The target is a heavy metal-binding domain-containing protein from Betaproteobacteria, or possibly one domain of it. The site combines a strand at its N-terminus, nearby loops and the face of a helix with both hydrophobic and charged side chains. The design is an 85-residue minibinder. All structures and binding effects here are inferred by computation, and none has been measured.

Target sequence: MLLITTPALPEGLVVKKAWSLVSVTQAIQISRKTVAQSLGGLFTGTNDRDEFKEALRDLAAKAPAQANAITGIQSSSTSQQFANGTFLYLTLIGTPVFYEERKE

Starting binder: SPFPFEVLLLPPGAREPMFFVQIDGGGEASVEYVDANNRSRVLARKQVSAKSEREARRVLKEMLREAAREHPEYAEELEKLIRLL

Predicted structure:
């Protein structure tokens, strides 16, 4: 499955079908990661587990079985304070599509 | 300002290896191999100043070609990503 942040597919691919947006939200405890690594739109490996890459896998799993791509992926985040710490909530949204290769 | 761009090639099945290709908001372009346990290996990284989607795609294609030459073990999948950009 292709996951891409742009709303259009790359040159050479044609959308045949599109579905409603899918979304996922993942909670990240800030005390274990720096804010810059959590909020920069990129999650680089400060440990063996990258919550952004896990959120992308979870988003892909919400797509309809016929979909072979999710386009226009956007991320947003918000923080919430609780008695046991501060959590960053990372939300991903995207549009599932079925694409085919264009003739050359 | 740099054009953010992210592409992920995820094969069928949960917890499959993937390639993560991006330009972040600060203009750092990277190509990563990510294993089934989400452990990543950076195959290429450089600072870029792509200002448009077209420039971003061109820069990432060039980086992917360089990474494929330097990492023959990933060349087939990296060449597939070039065709998707």
């Amino acid at each position: 499955m292709l996951l891409i942040t742009t709303p259009a597919l790359p040159e050479g691919l044609v959308v045949k079908k599109a579905w409603s947006l899918v979304s996922v939200t993942q909670a990240i405890q800030i005390s274990r990661k720096t804010v810059a690594q959590s909020l920069g739109g990129l999650f680089t490996g400060t440990n063996d587990r990258d919550e952004f890459k896990e959120a992308l896998r979870d988003l892909a799993a919400k797509a309809p079985a016929q979909a072979n791509a999710i386009t226009g992926i956007q991320s947003s985040s918000t923080s919430q304070q609780f008695a046991n710490g501060t959590f960053l909530y990372l939300t991903l949204i995207g549009t599932p599509v079925f694409y085919e290769e264009r003739k050359e | 300002s740099p054009f953010p761009f992210e592409v992920l090639l995820l094969p069928p099945g949960a917890r499959e290896p993937m390639f993560f290709v991006q330009i972040d908001g600060g203009g750092e372009a990277s190509v990563e191999y990510v294993d089934a346990n989400n452990r990543s290996r950076v195959l290429a990284r450089k600072q870029v100043s792509a200002k448009s989607e077209r420039e971003a795609r061109r820069v990432l294609k060039e980086m992917l070609r360089e990474a494929a030459r330097e990492h023959p073990e990933y060349a087939e999948e990296l060449e597939k990503l070039i065709r998707l950009l």

At the start, the binder's first strand pairs with the target's, with backbone hydrogen bonds from binder residues 6, 8 and 10 to target Thr5, Leu3 and Met1. The rest of the binder's sheet faces the target helix around Phe52, Lys53 and Arg57. Each variant is made from the best design so far and compared with it.

If the binder is given Met18Leu, it is predicted to bind worse. Met18, on its second strand, packs against target Lys53 and Arg57, whose long carbon stems offer a hydrophobic surface. Branched leucine may fit them poorly, but the variant has no reliable modelled pose, so that is a guess. Met18 stays.

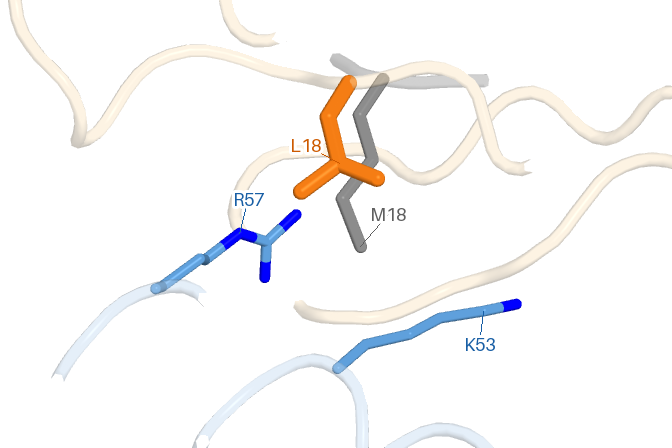
Met18Leu beside target Lys53 and Arg57, with the old side chain in gray, the new one in orange and target residues in blue. These views use one predicted model apiece and draw its polar contacts as dashes; the description keeps to bonds found in a majority of the models.

For Glu6Met, predicted binding is higher. Glu6, on the binder's first strand, lies against target Thr5 and Phe52. Methionine keeps the backbone bonds and packing at Thr5, and trades Phe52 for Leu3, Leu56 and Ile73. Such oily surroundings probably suit a nonpolar side chain better than a carboxylate, which is costly to pull out of water. The change is carried forward.

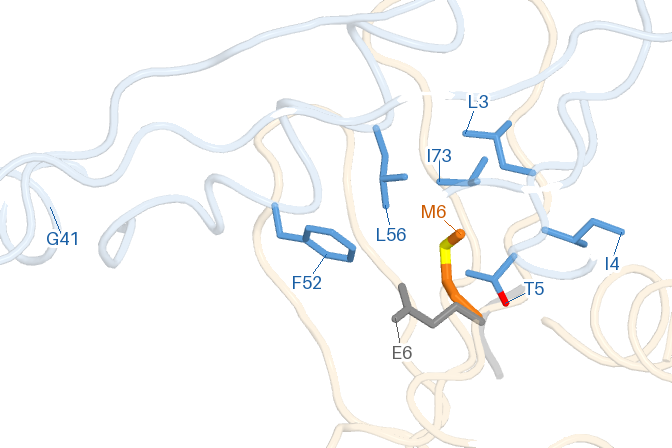
Glu6Met among target Leu3, Thr5, Phe52, Leu56 and Ile73.

With Ala44Leu installed, the design is expected to be a roughly equivalent binder. Neither residue at this fourth-strand position keeps in touch with the target, so the added hydrophobic surface has nothing to cover. Small gains elsewhere, such as binder Phe5 meeting target Ile4, bring no clear benefit, and Ala44 stays.

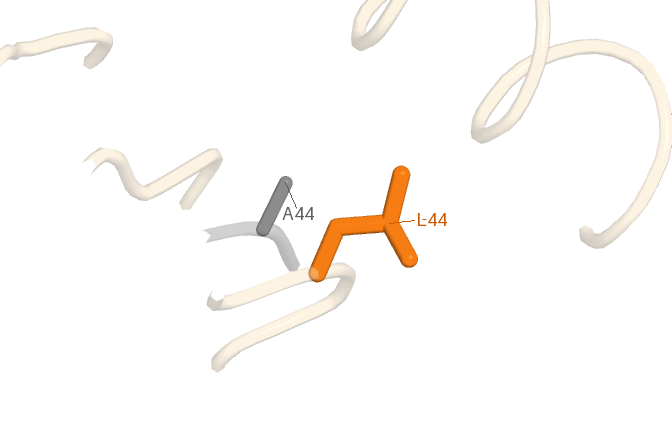
Ala44Leu, with no target residue near enough to draw.

Arg15Glu makes predicted binding essentially no different. The binder's loop residue Arg15 forms a salt bridge with target Glu54, while glutamate finds no lasting partner. Even reversing the charge is tolerated, perhaps because exposed salt bridges compete with water and contribute little overall. Arg15 is retained.

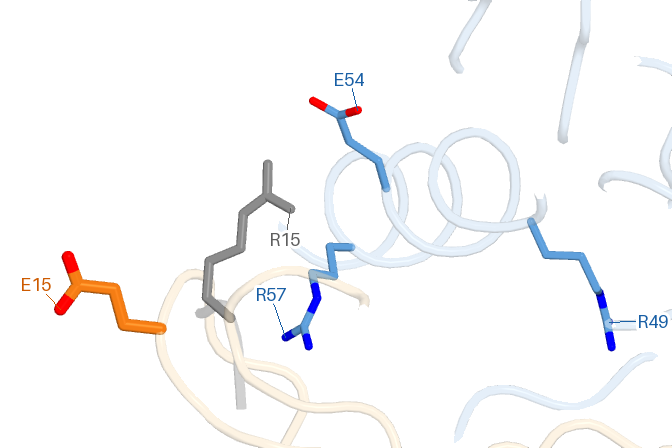
Arg15Glu near target Arg49, Glu54 and Arg57.

Given Asn37Gln, the binder is expected to bind about as well as before. The change lengthens an amide side chain in a loop, and neither version makes a steady target contact. Binder Leu9 picks up target Leu2 without shifting the outcome, so Asn37 remains.

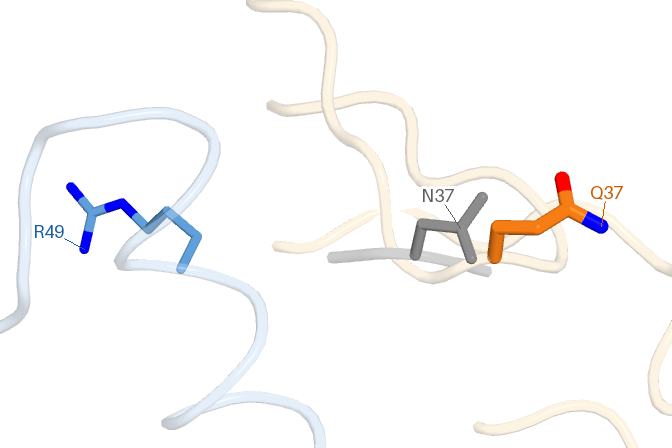
Asn37Gln with target Arg49.

For Met18Phe, modelled binding is higher. Methionine touches target Lys53 and Arg57, whereas the ring packs only on Lys53 here. Elsewhere, binder Leu9 gains target Leu2 and binder Arg57 hydrogen bonds to target Thr6, while binder Leu8 loses target Leu56. The contacts don't fully explain the gain, though a flat, rigid ring may make a better seat for the lysine's stem. Phe18 joins Met6 in the best design so far.

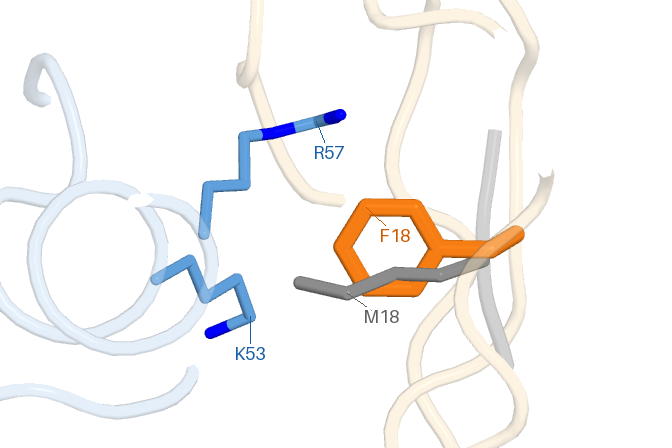
Met18Phe next to target Lys53 and Arg57.

With Met6Val installed, the binder is predicted to perform about the same. Valine preserves the backbone bonds and packing at target Thr5, and contacts Phe43 and Phe52 in place of Leu3 and Leu56. This suggests that methionine's advantage over glutamate comes from being nonpolar more than from its reach. Met6 stays.

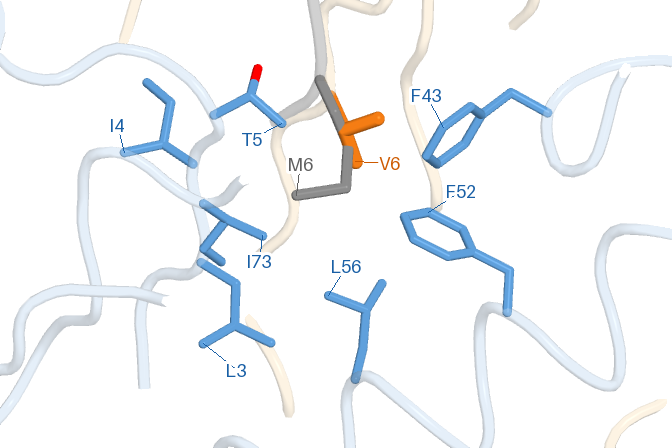
Met6Val among target Leu3, Thr5, Phe43, Phe52 and Leu56.

Phe18Gln makes computed binding weaker. Glutamine fails to hold the ring's contact with target Lys53, and binder Leu9 and Leu10 lose their packing on target Leu2 and Arg57, respectively. A polar amide seems a poor substitute for the ring, and the leucine result suggests that shape matters here along with hydrophobicity. Phe18 is kept.

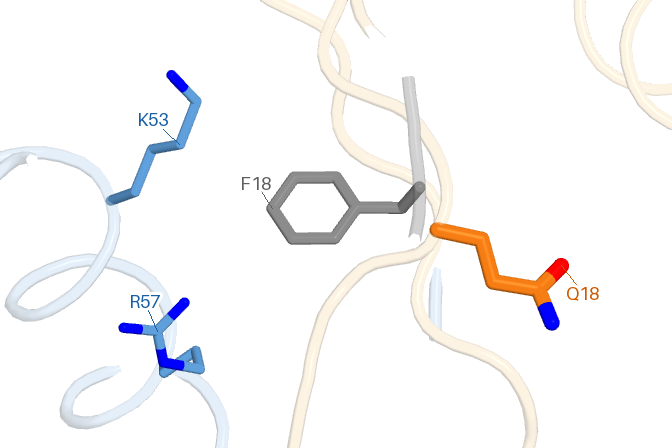
Phe18Gln beside target Lys53 and Arg57.

If the binder receives Leu8Trp, it is predicted to bind worse. Leu8 sits in the middle of the paired strand, packing on target Leu3 and bonding to its backbone. Tryptophan does both and also reaches Thr5, Phe52 and Leu56, but binder Met6 loses Leu3 and Leu56. The large ring apparently takes its neighbor's space, and new hydrogen bonds to the target helix don't compensate. Leu8 stays.

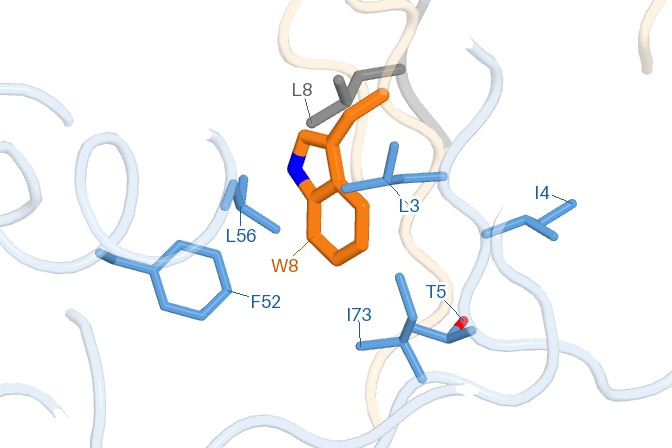
Leu8Trp among target Leu3, Thr5, Phe52 and Leu56.

For Glu32Gln, predicted binding is steady. In the best design so far, this third-strand glutamate only grazes target Thr44 and Gly45. Glutamine hydrogen bonds to target Lys53, but that brings no clear advantage, and the negative charge seems dispensable. Glu32 remains.

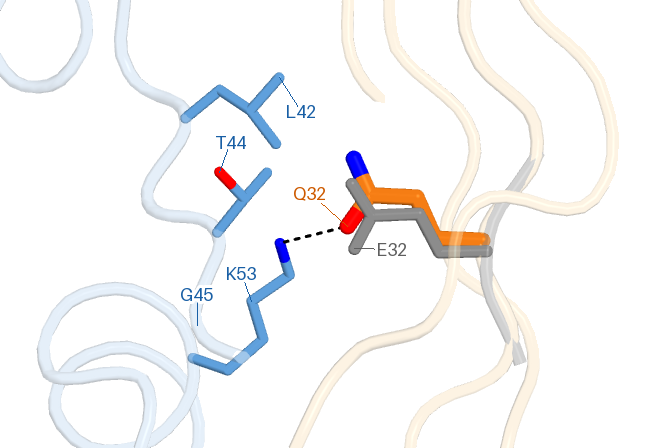
Glu32Gln near target Thr44, Gly45 and Lys53.

With Leu8Phe installed, the design is expected to be an inferior binder. Leucine's packing and backbone bond with target Leu3 both disappear, leaving only a faint contact with Met1. As with tryptophan, binder Met6 loses target Leu3 and Leu56, which points again to a ring crowding this spot. The change is dropped.

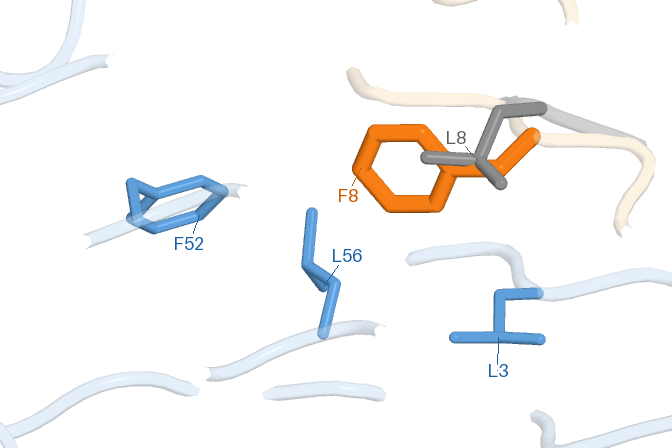
Leu8Phe near target Leu3, Phe52 and Leu56.

Leu10Tyr and Phe20Thr together make predicted binding weaker. Binder Leu10 bonds to the backbone of target Met1 and packs on Leu3 and Arg57, while tyrosine just brushes Met1. On the binder's second strand, Phe20 covers target Phe52 and Leu56, while threonine touches only Lys53. The whole binder shifts, and its Met6 loses packing too. Either change could be responsible, and neither is kept.

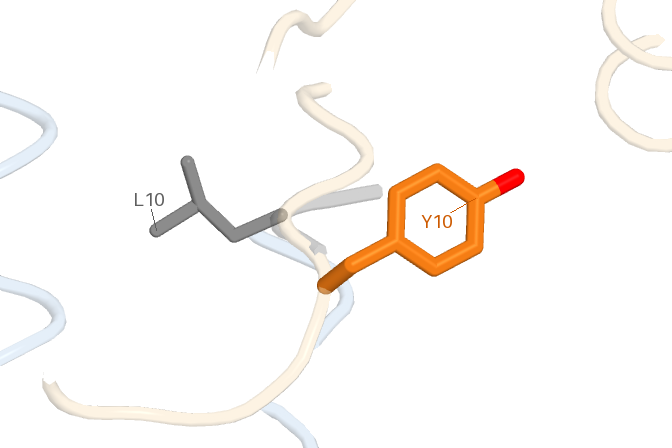
Leu10Tyr, with the old binder laid onto the new pose and no target residue close enough to draw.

If the binder is given Glu16Gly and Asp35Ser, it is predicted to bind better. Before, loop residue Glu16 hardly reaches target Arg57, and third-strand Asp35 has no steady contact. Afterward, Gly16, Ser35 and binder Arg15 each hydrogen bond through their backbone to that arginine. Smaller side chains and glycine's flexibility may let the backbone settle around it. Similar bonds appear in poorer variants, however, so they are unlikely to be the whole story. The two changes can't be credited separately, and both are carried forward.

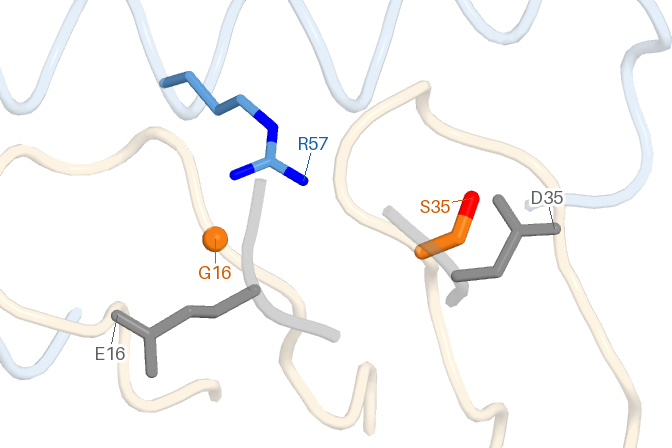
Glu16Gly and Asp35Ser around target Arg57.

For Phe5Tyr with Leu9Lys, both on the first strand, computed binding is about level. Tyrosine packs on target Ile4 and Thr6 just as phenylalanine does. Lysine largely gives up leucine's contacts with target Met1 and Leu2, and binder Arg57 loses its bonds to target Thr6 and Ala8. These contacts may be of modest value, unless the changes offset each other. Neither is adopted.

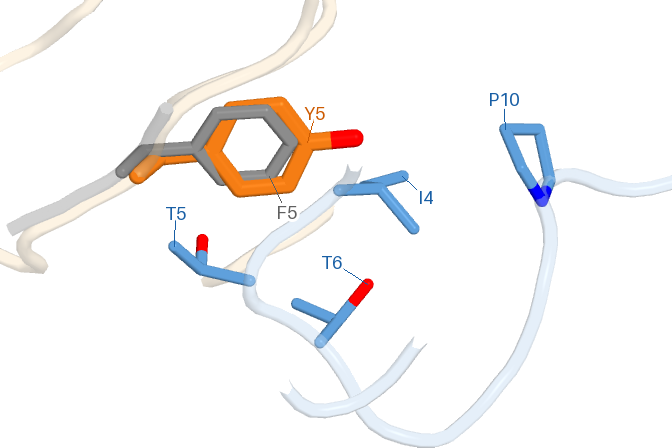
Phe5Tyr beside target Ile4, Thr5, Thr6 and Pro10.

With Gln22Lys and Leu84Ser installed, the binder is predicted to be about equivalent. Position 22, on its second strand, has no steady target contact either way. Leu84, on its last helix, packs on target Leu2 and Tyr99, and serine keeps only Leu2. The Tyr99 contact therefore looks peripheral. The best design so far is unchanged.

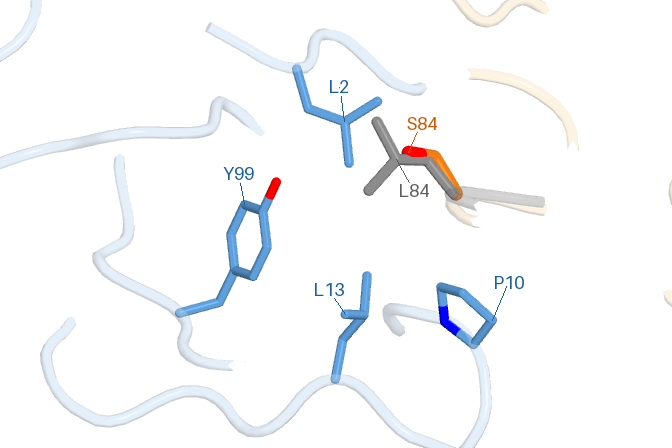
Leu84Ser near target Leu2, Pro10, Leu13 and Tyr99.

Leu10His makes predicted binding much weaker. Histidine retains the backbone bond to target Met1 but loses leucine's packing on Leu3 and Arg57. Binder Met6 and Leu9 also shed contacts, as does the backbone of binder Ala14. A polar ring probably fits badly in this nonpolar spot between the target's strand and helix, and the strand pairing cannot make up for it. Leu10 stays.

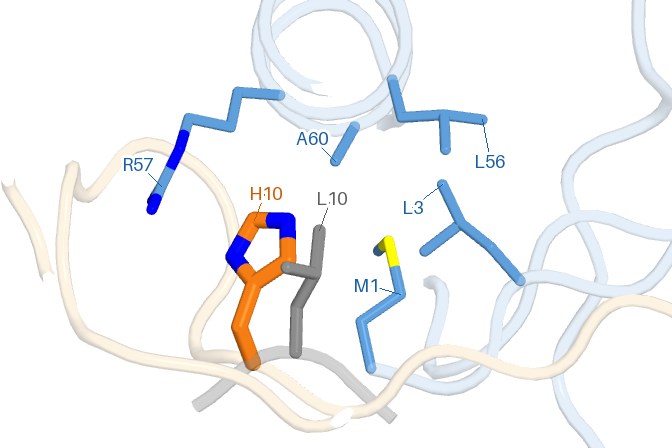
Leu10His among target Met1, Leu3, Leu56, Arg57 and Ala60.

Given Phe5Leu, the binder is expected to bind better. Phenylalanine, at the start of the paired strand, packs on target Ile4 and Thr6, whereas leucine only skims Ile4, Thr5 and Thr6. The contacts don't explain this improvement. A smaller side chain might let the strands sit together more comfortably, but that is speculation. Leu5 is carried forward.

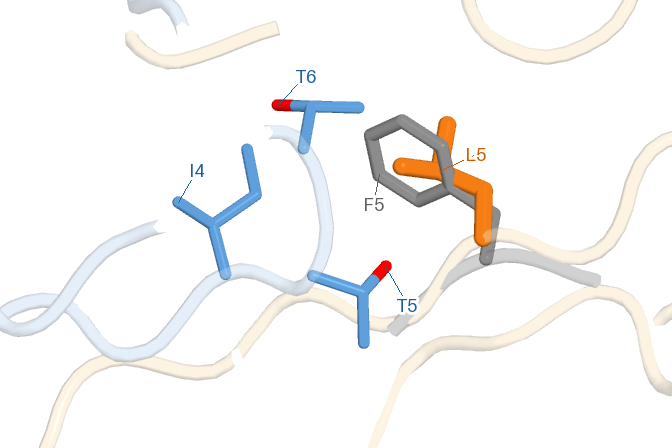
Phe5Leu beside target Ile4, Thr5 and Thr6.

For Leu10Phe, modelled binding is lower. The ring keeps leucine's contacts with target Met1, Leu3 and Arg57 and adds Ala60. However, binder Leu9 loses target Met1 and Leu2, and binder Phe20 loses target Lys53. Together with the histidine result, this suggests that even a nonpolar ring is an awkward shape here and unsettles the surrounding packing. Leu10 is retained.

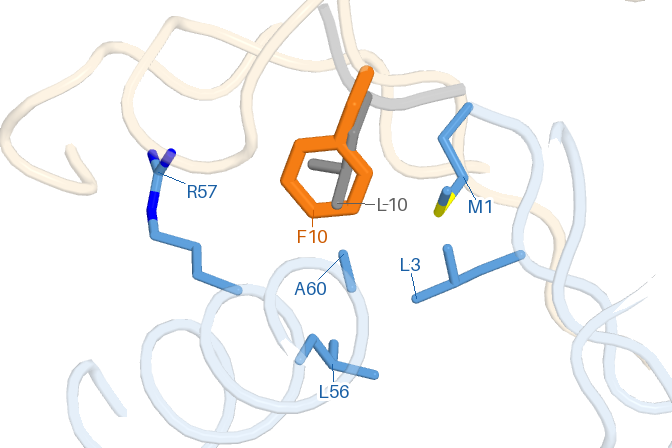
Leu10Phe among target Met1, Leu3, Leu56, Arg57 and Ala60.

With Leu8Val installed, the design is expected to bind about equally well. Valine keeps the backbone bond to target Leu3 but no longer packs against it. Binder Leu10 loses target Arg57, while binder Ser40 gains a hydrogen bond to target Lys53. Position 8 seems to tolerate a smaller side chain more readily than a larger one. Leu8 stays.

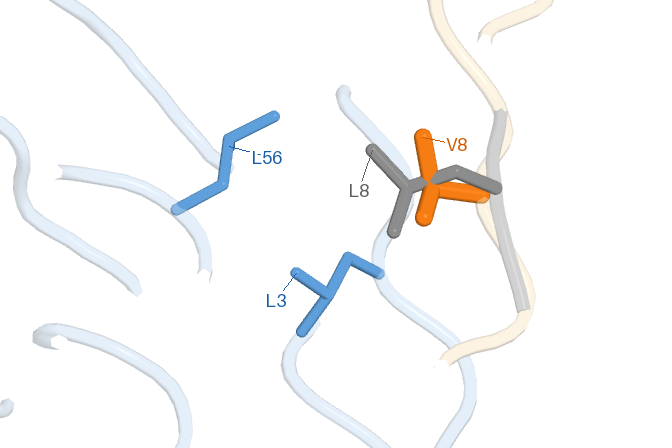
Leu8Val near target Leu3 and Leu56.

The best design overall carries Phe5Leu, Glu6Met, Glu16Gly, Met18Phe and Asp35Ser. It is predicted to bind far better than the starting design, and its interface is modelled with confidence.

Final binder: SPFPLMVLLLPPGARGPFFFVQIDGGGEASVEYVSANNRSRVLARKQVSAKSEREARRVLKEMLREAAREHPEYAEELEKLIRLL

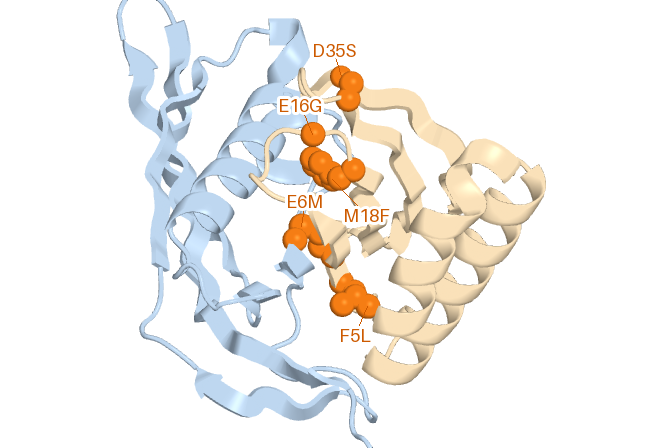
The final complex, with the target in pale blue, the binder in pale orange and the side chains that differ from the start as orange spheres.

For this target, the predictions favor a binder strand paired with target Met1, Leu3 and Thr5 and lined with aliphatic side chains. That means methionine or valine at binder position 6, leucine or valine at 8 and leucine at 10, with leucine also preferred to phenylalanine at 5. Against the target helix, they favor phenylalanine at 18, lying on Lys53 and Arg57. Binder Phe20 covers target Phe52 and Leu56, though it is never tested alone. Gly16 and Ser35 are favored as a pair, with their backbones engaging target Arg57.

The predictions argue against glutamate at binder position 6, rings at 8 or 10, and leucine or glutamine at 18. They show little to gain from the changes tried at 15, 22, 32, 37, 44 and 84. Above all, they favor side chains that fit alongside their neighbors, since a larger residue can touch more of the target and still lower predicted binding.